Shaping a nanobody against a fungal flavoprotein

A tryptophan on a helix marks the site we study here, on a flavoprotein domain-containing protein from the leotiomyceta fungi. None of these nanobodies has been made or tested, so every structure and binding effect is a prediction.

Target sequence: MTMATRHEAGVQRKYRNPAAVVSDAINDGKKHLLLAASGSVATIKLPLIISSFENHPNLSIRVILTKAATKFLAGQSPEQPTISSLPSLPNVDGVYLDEDEWIDPWTRHSNILHIELRRWAHLLAIVPMSANLLAKATGGLCDDLLTNVIRAWDVKRAIIAAPAMNQMMWHHPITAKQVAILAEEWDWFEMLSPQVKELACGDVGQGAMRDWHEIVAVIEERLASI

Starting nanobody: DVQLVESGGGLVQPGGSLRLSCAASGFTTNKPVMGWFRQAPGKEREFIGAIYWSDGNTFYAVSVKGRFTISRDNSKNTLYLQMNSLRPEDTAVYYCAAGYYLSSGYGAYKYWGQGTLVTVSS

Here is the predicted structure of the unmutated complex.
């Protein structure tokens, strides 16, 4: 099909509505990985994870960052990359924040960003999943871009998530209830258990995120089955 | 409905051995973490150790390392605790527990058995 449209009415140079861009990409013939990060220092691993796919054939990556995740990507130290550096990474076709849902006023027949993102995504990988995100997802709250994507998710497609939270949060009884929802009721939503470390005090079990190389291996396995 | 039933508790002399069993039923998923805790009178539940059911990897509290061994029998859905070189301070009610991730905190385990009493005394 040849694109013959000369639709420039209302279009600013270099700007396009994010939802429309995502909608246009749905049938591009690529595999679609939606990566998301929520509020944890483990967010700084995101560029490493993305770059590990640089030679992956026929892949498109779109990234969602929660407000809290952006706090770790301000370039305040050499190990903390900037949000603005993410679009330049291989295979990245978009980076989305909560405000991107509301840039343009709604009109009848407008695309809705979280709807287009969930329609576009063949796989959602949440790396890291904070305690707050776990609570919102399992409780059905959808007050930001990422939680709206999860709330509207097509449950025939997979979500994988790597939790990262403080050890005391990890041991809290509410965490156990929320994880049980995933394990017992949400078979499309796979949790990648945190690293296990034996602490000097003899404690076992820690909420530190799984080794990112292992997370990449799981993502590659799921992409291969698409 | 998940059910955990411990057995094998009893009276044993110091230096002796005892094997506890925990029969598990009702799980609808394939990948629980199962563990053992104990509670002595007047104390909080203490983590003993746990096992990932899927791969058999085990983890132990420092207080019991080298003396206690956790194992499982997939065909019987049964968790075991082998306790050797028992001491009077091992006297406690022993609980089997199950959850979906590893933790030394007892609050992280959703399912519990009724407990079985182990008394170490001469």

Numbering runs sequentially along each chain, without an antibody scheme. At the start, the binder's third recognition loop, CDR3, sets Tyr101 against that tryptophan, Trp170, and Tyr100 against target Ala180, Ala183 and Glu184. Beside this helical surface, target strands present Val196 and Val204. Each step modifies the running best, initially the starting nanobody.

1. Can L102V with Y106E be regarded as beneficial for engaging the target? Result: yes, the predicted benefit is large. In CDR3, Leu102 rests on target Val196 and Val204; the shorter valine keeps Val196, and its backbone hydrogen-bonds to target Gln206. Binder Tyr52 also gains contact with Val196, and Tyr101 with Gln206. Position 106 makes no steady contact before or after. Valine may let the loop settle closer, but the two changes cannot be separated. Both enter the running best.

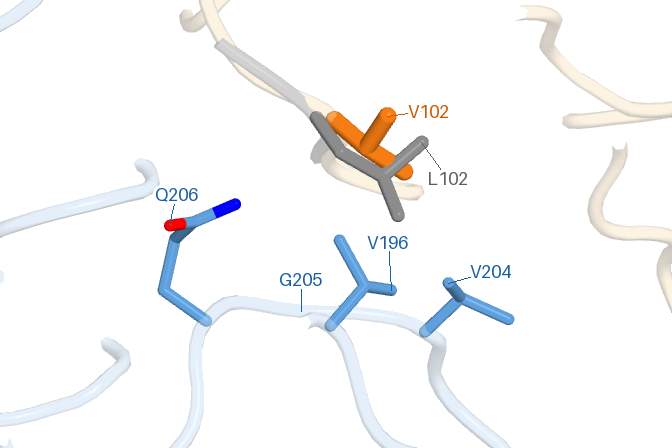
L102V, with the old side chain gray, the new one orange, and target Val196, Val204, Gly205 and Gln206 blue. Only one of the repeated predictions is pictured each time, with dashes for its possible hydrogen bonds; the text goes by what most predictions agree on, which may be fewer bonds.

2. Does binding rise after G107R? Result: no, predicted binding falls sharply. Gly107 in CDR3 only grazes target His171, His172, Pro173 and Ala176. Arginine presses on Pro173, while binder Tyr101 loses target Gln206 and binder Lys110 loses target Ala180. Probably there is little room for a large side chain, or the loop needs glycine's flexibility.

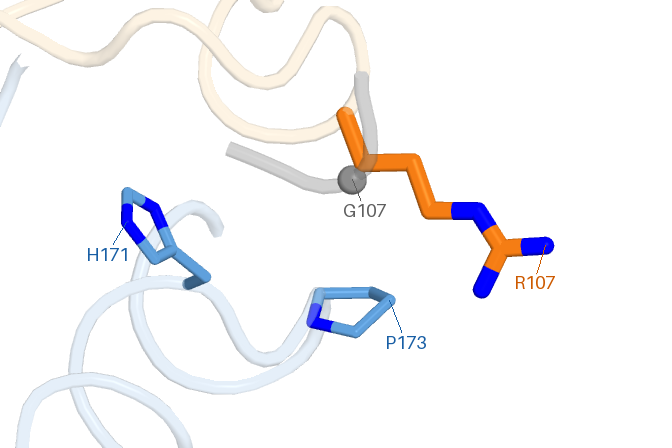
G107R beside target His171 and Pro173.

3. If we swap in N30D and V102L, does the binder hold on any differently? Result: yes, it is predicted to lose some hold. Asn30 in CDR1 brushes target Ala183, whereas aspartate has no lasting contact. Leu102 regains target Val204 and keeps the backbone bond to Gln206, so the contacts do not explain the decline. Neither change is kept.

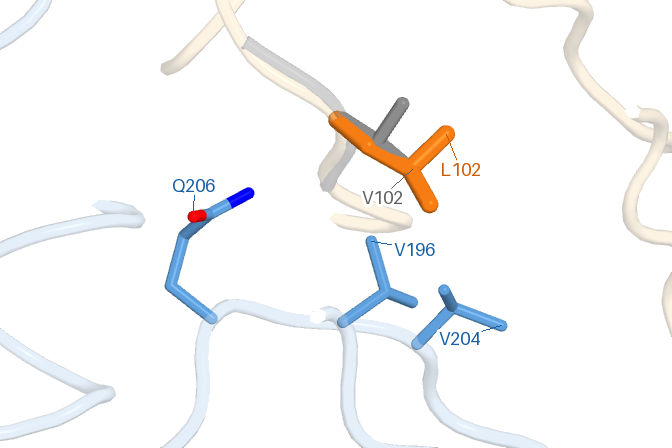
V102L beside target Val196, Val204 and Gln206.

4. Do G107P and K110E reduce the binder's affinity? Result: yes, predicted affinity drops greatly. No reliable pose emerges, so we reason from the old contacts. Lys110 in CDR3 forms a salt bridge with target Glu184, which a glutamate might repel, and proline could distort the loop at 107. Either could be responsible.

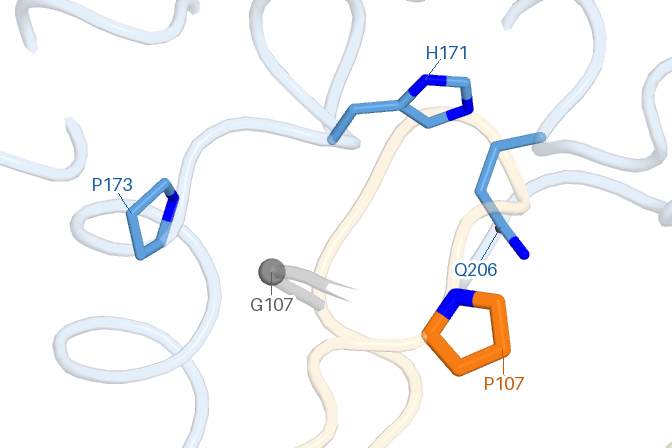
G107P laid onto the earlier design's pose, with target His171, Pro173 and Gln206.

5. Is Y100F with G105L beneficial for engagement? Result: no, the pair is predicted to be highly detrimental. Phe100 preserves the packing on target Ala180, Ala183 and Glu184 but lacks the hydroxyl for hydrogen bonding to Glu184. Leu105 leans on target His171, which glycine only skims, and neighbouring binder Ser104 loses its backbone-to-backbone bond with target Val204. Both the missing hydroxyl and the added bulk may matter.

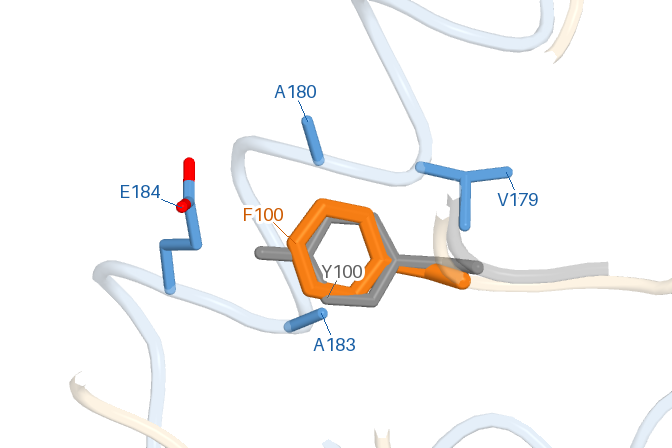
Y100F beside target Val179, Ala180, Ala183 and Glu184.

6. Does binding rise after G107Y and K110R? Result: no, it falls steeply in the prediction. The binder cannot be placed with confidence. Arginine retains the positive charge that suits target Glu184, so suspicion leans toward the bulky ring at 107, near target Pro173, although this step does not isolate it.

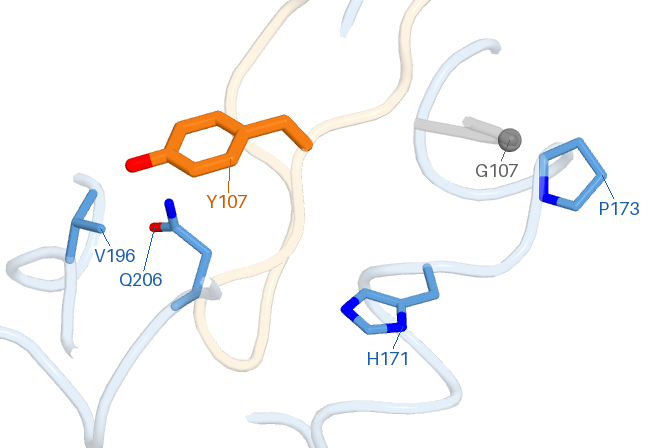
G107Y laid onto the earlier design's pose, with target His171, Pro173, Val196 and Gln206.

7. With S104T swapped in, is the grip any different? Result: yes, the binder is predicted to hold on better. Ser104 in CDR3 touches target Asp203 and Val204 and hydrogen-bonds to the Val204 backbone; threonine keeps only the Val204 packing. Binder framework residue Val62 now meets target Gly202 and Asp203, with a backbone bond to the latter, while the Tyr52 and Tyr101 contacts gained in step 1 lapse. Threonine's branched side chain may adjust how the binder sits, though the local contacts alone do not explain the gain. Thr104 joins the running best.

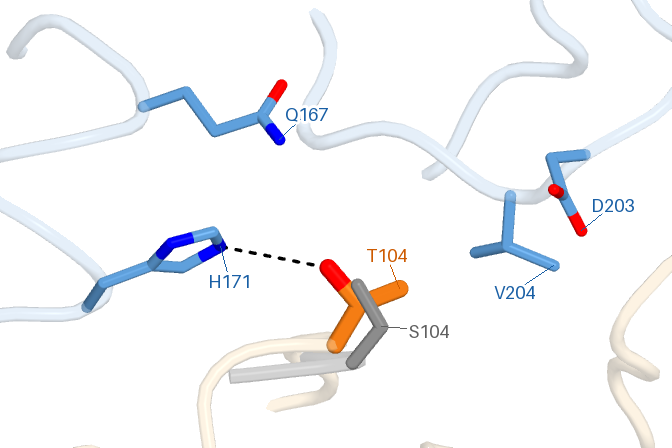
S104T beside target Gln167, His171, Asp203 and Val204.

8. Do T104Q and G105T reduce affinity? Result: yes, the computed loss is large. Gln104 trades packing on target Val204 for contact with Asp203, hydrogen-bonding to both. Thr105 rests on target His171 but loses glycine's backbone bond to it, and binder Val62 lets go of Asp203. New hydrogen bonds need not repay what is displaced.

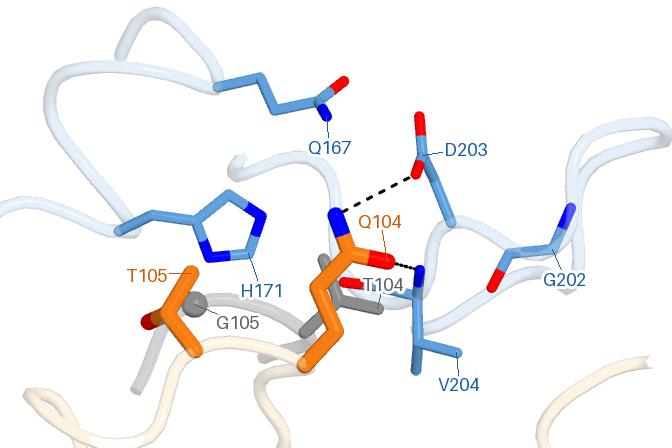
T104Q and G105T beside target Gln167, His171, Gly202, Asp203 and Val204.

9. Can Y101M be counted as beneficial? Result: no, it is predicted to be detrimental. Tyr101 lies against target Trp170, Thr175, Ala176 and Val179 and hydrogen-bonds to the backbone of Trp170 and Ala176. Methionine keeps only the packing on those two. The pose shifts, bringing binder Tyr52 onto the target while framework Phe47 leaves target Val204. A flexible, nonpolar chain seems a poor substitute for a ring with a hydroxyl.

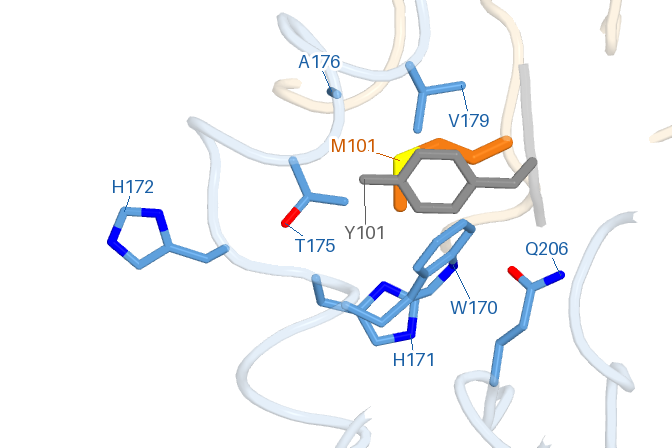
Y101M among target residues including Trp170, Thr175, Ala176 and Val179.

10. Does binding rise with G105S and G107R? Result: no, predicted binding falls a long way. There is no trustworthy pose to inspect. Both glycines lie by target His171, with Gly105 bonding to it through the backbone. Step 2 suggests that arginine could suffice for the loss, leaving serine's share unknown.

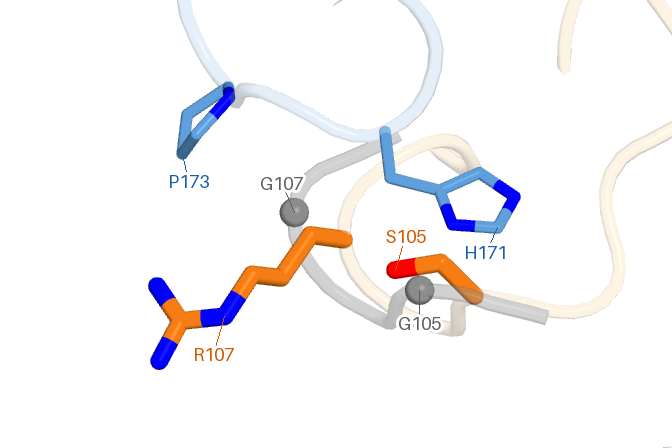
G105S and G107R beside target His171 and Pro173.

11. If we introduce Y101F and V102L, does the hold change? Result: yes, the modelled hold is far weaker. The binder's placement becomes uncertain. Phenylalanine lacks the hydroxyl that tyrosine offers the target backbone around Trp170, and leucine adds bulk near target Val196. The lost hydroxyl is a plausible cause, but leucine may contribute.

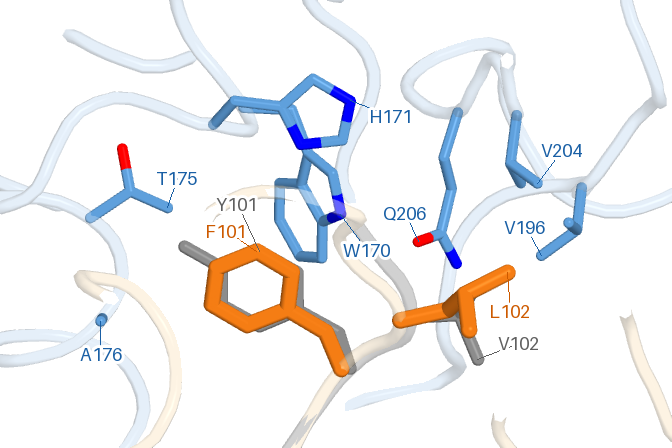
Y101F and V102L among target residues including Trp170, Ala176, Val196 and Val204.

12. Does G107R reduce affinity now that the binder carries Thr104? Result: yes, predicted affinity again drops heavily. Arginine lies on target Pro173 as before, while binder Gly105 loses its bond to target His171 and binder Val62 parts from target Asp203. The same outcome in two backgrounds strengthens the case for glycine.

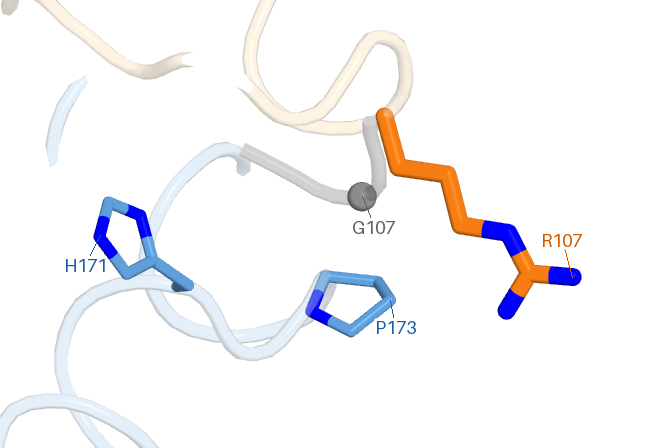
G107R with target His171 and Pro173.

13. Are Y101V and K110W beneficial for engagement? Result: no, they are predicted to be very harmful. No dependable pose is found. Valine is probably too short to span target Trp170 to Val179 as tyrosine does, and tryptophan puts a large ring where lysine meets target Ala180 and Glu184. We cannot apportion the blame.

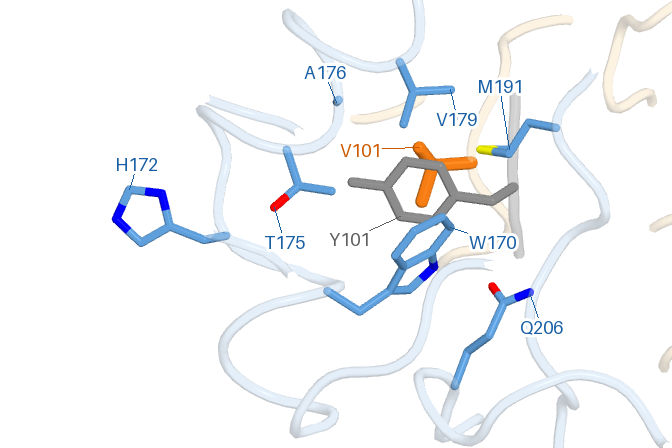
Y101V among target residues including Trp170, Thr175, Ala176 and Val179.

14. Does binding rise after Y100N? Result: no, computed binding falls drastically. This change alone leaves the pose unresolved. Asparagine can form hydrogen bonds, but it presumably lacks the reach and flat surface with which tyrosine covers target Ala180 and Ala183 while bonding to Glu184.

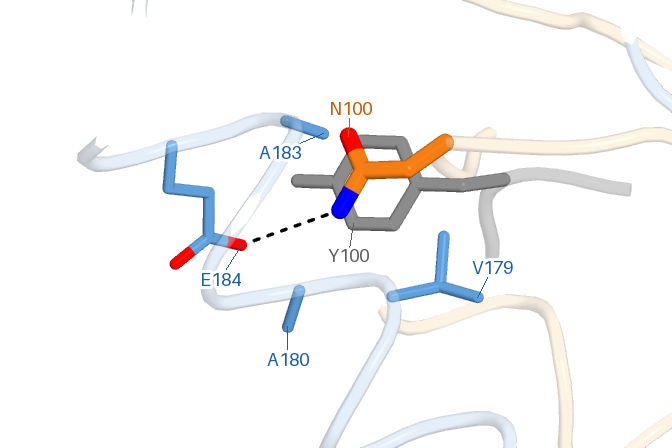
Y100N beside target Val179, Ala180, Ala183 and Glu184.

15. If we swap in F59W and K110L, does the binder hold on differently? Result: yes, it is expected to hold on better. In CDR2, Trp59 covers target Val196 and Val204, as phenylalanine does, with a larger ring. Leu110 gives up the salt bridge to target Glu184 but extends its packing from Ala180 to Ala176 and Lys177. Added nonpolar contact may outweigh the lost charge pair, though neither change is tried alone. Both pass into the running best.

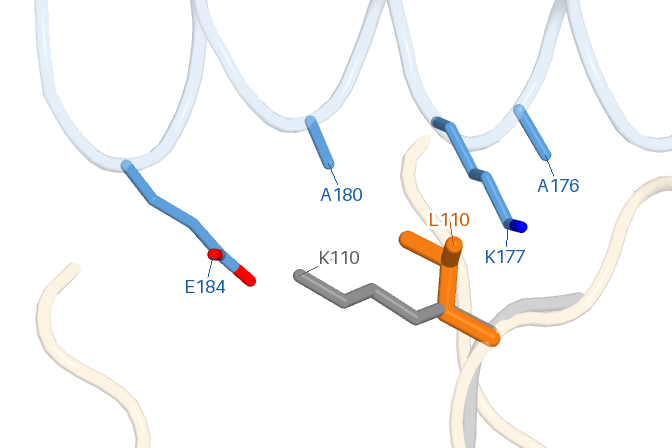
K110L beside target Ala176, Lys177, Ala180 and Glu184.

16. Do V102L and G105S reduce affinity? Result: yes, predicted affinity declines. Leu102 adds contact with target Val204, and Ser105 sits against target His171, which glycine now scarcely reaches. No lost contact accounts for the outcome; crowding of the loop is one possibility. The running best stands.

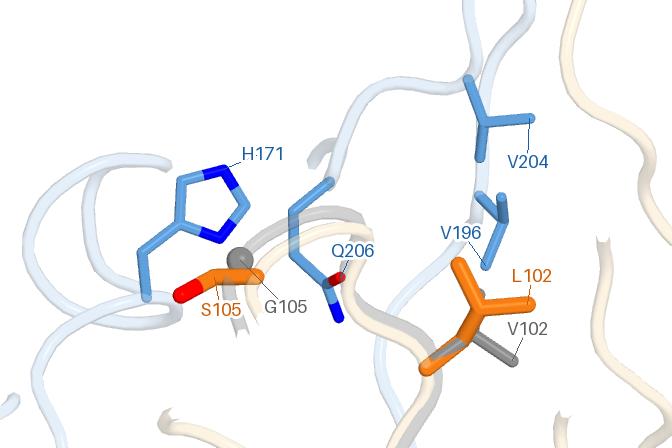
V102L and G105S beside target His171, Val196, Val204 and Gln206.

17. Can Y100E with T104F be regarded as beneficial? Result: no, the predicted harm is large. In the running best, Tyr100 hydrogen-bonds to target Glu184, and Thr104 now bonds to target His171 while touching Val204. The variant adopts a different pose, with the Glu100 backbone bonding to target Arg16 and Phe104 meeting target Glu99, Asp100 and Ile103. Charge repulsion at 100 and bulk at 104 could each disfavor the original site. Neither change is kept.

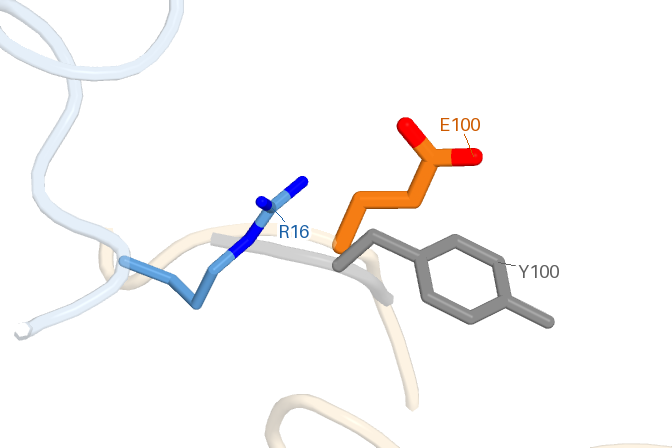
Y100E with target Arg16, the earlier binder laid onto the variant's pose.

The best design overall comes from step 15. It carries F59W, L102V, S104T, Y106E and K110L, and is predicted to bind far better than the start, with a confidently modelled interface.

Its sequence: DVQLVESGGGLVQPGGSLRLSCAASGFTTNKPVMGWFRQAPGKEREFIGAIYWSDGNTWYAVSVKGRFTISRDNSKNTLYLQMNSLRPEDTAVYYCAAGYYVSTGEGAYLYWGQGTLVTVSS

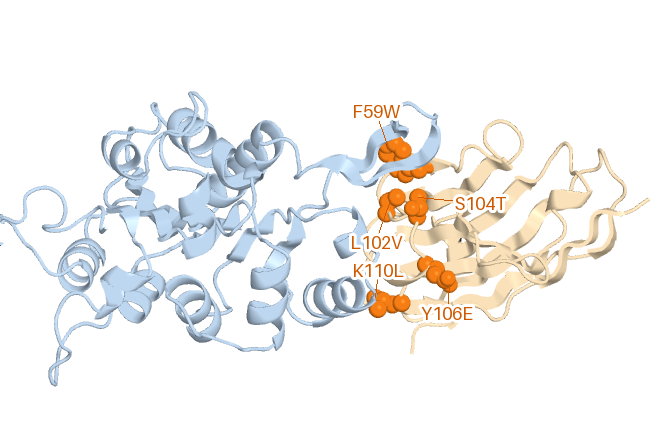
The whole final complex, with the target pale blue, the binder pale orange, and side chains that differ from the start as orange spheres.

What, then, does this target want? On its helical surface, the predictions favor tyrosines at binder positions 100 and 101, each combining ring packing with hydrogen bonding, the first at target Glu184 and the second around Trp170 and Ala176. Binder Tyr111 also bonds to Glu184, and Ser103 and Thr104 to target His171. Over target Val196 and Val204, the favored design places aromatic Phe47, Tyr52 and Trp59 with compact, branched Val102 and Thr104, while its Lys65 pairs with target Glu198. Nonpolar Leu110 appears to suit the helix, though its gain is shared with Trp59, as that of Val102 is with Glu106.

The predictions argue against replacing either key tyrosine or putting arginine at 107. From paired changes, and so less firmly, they also disfavor leucine at 102, large residues at 104, and the other replacements tried for the glycines at 105 and 107.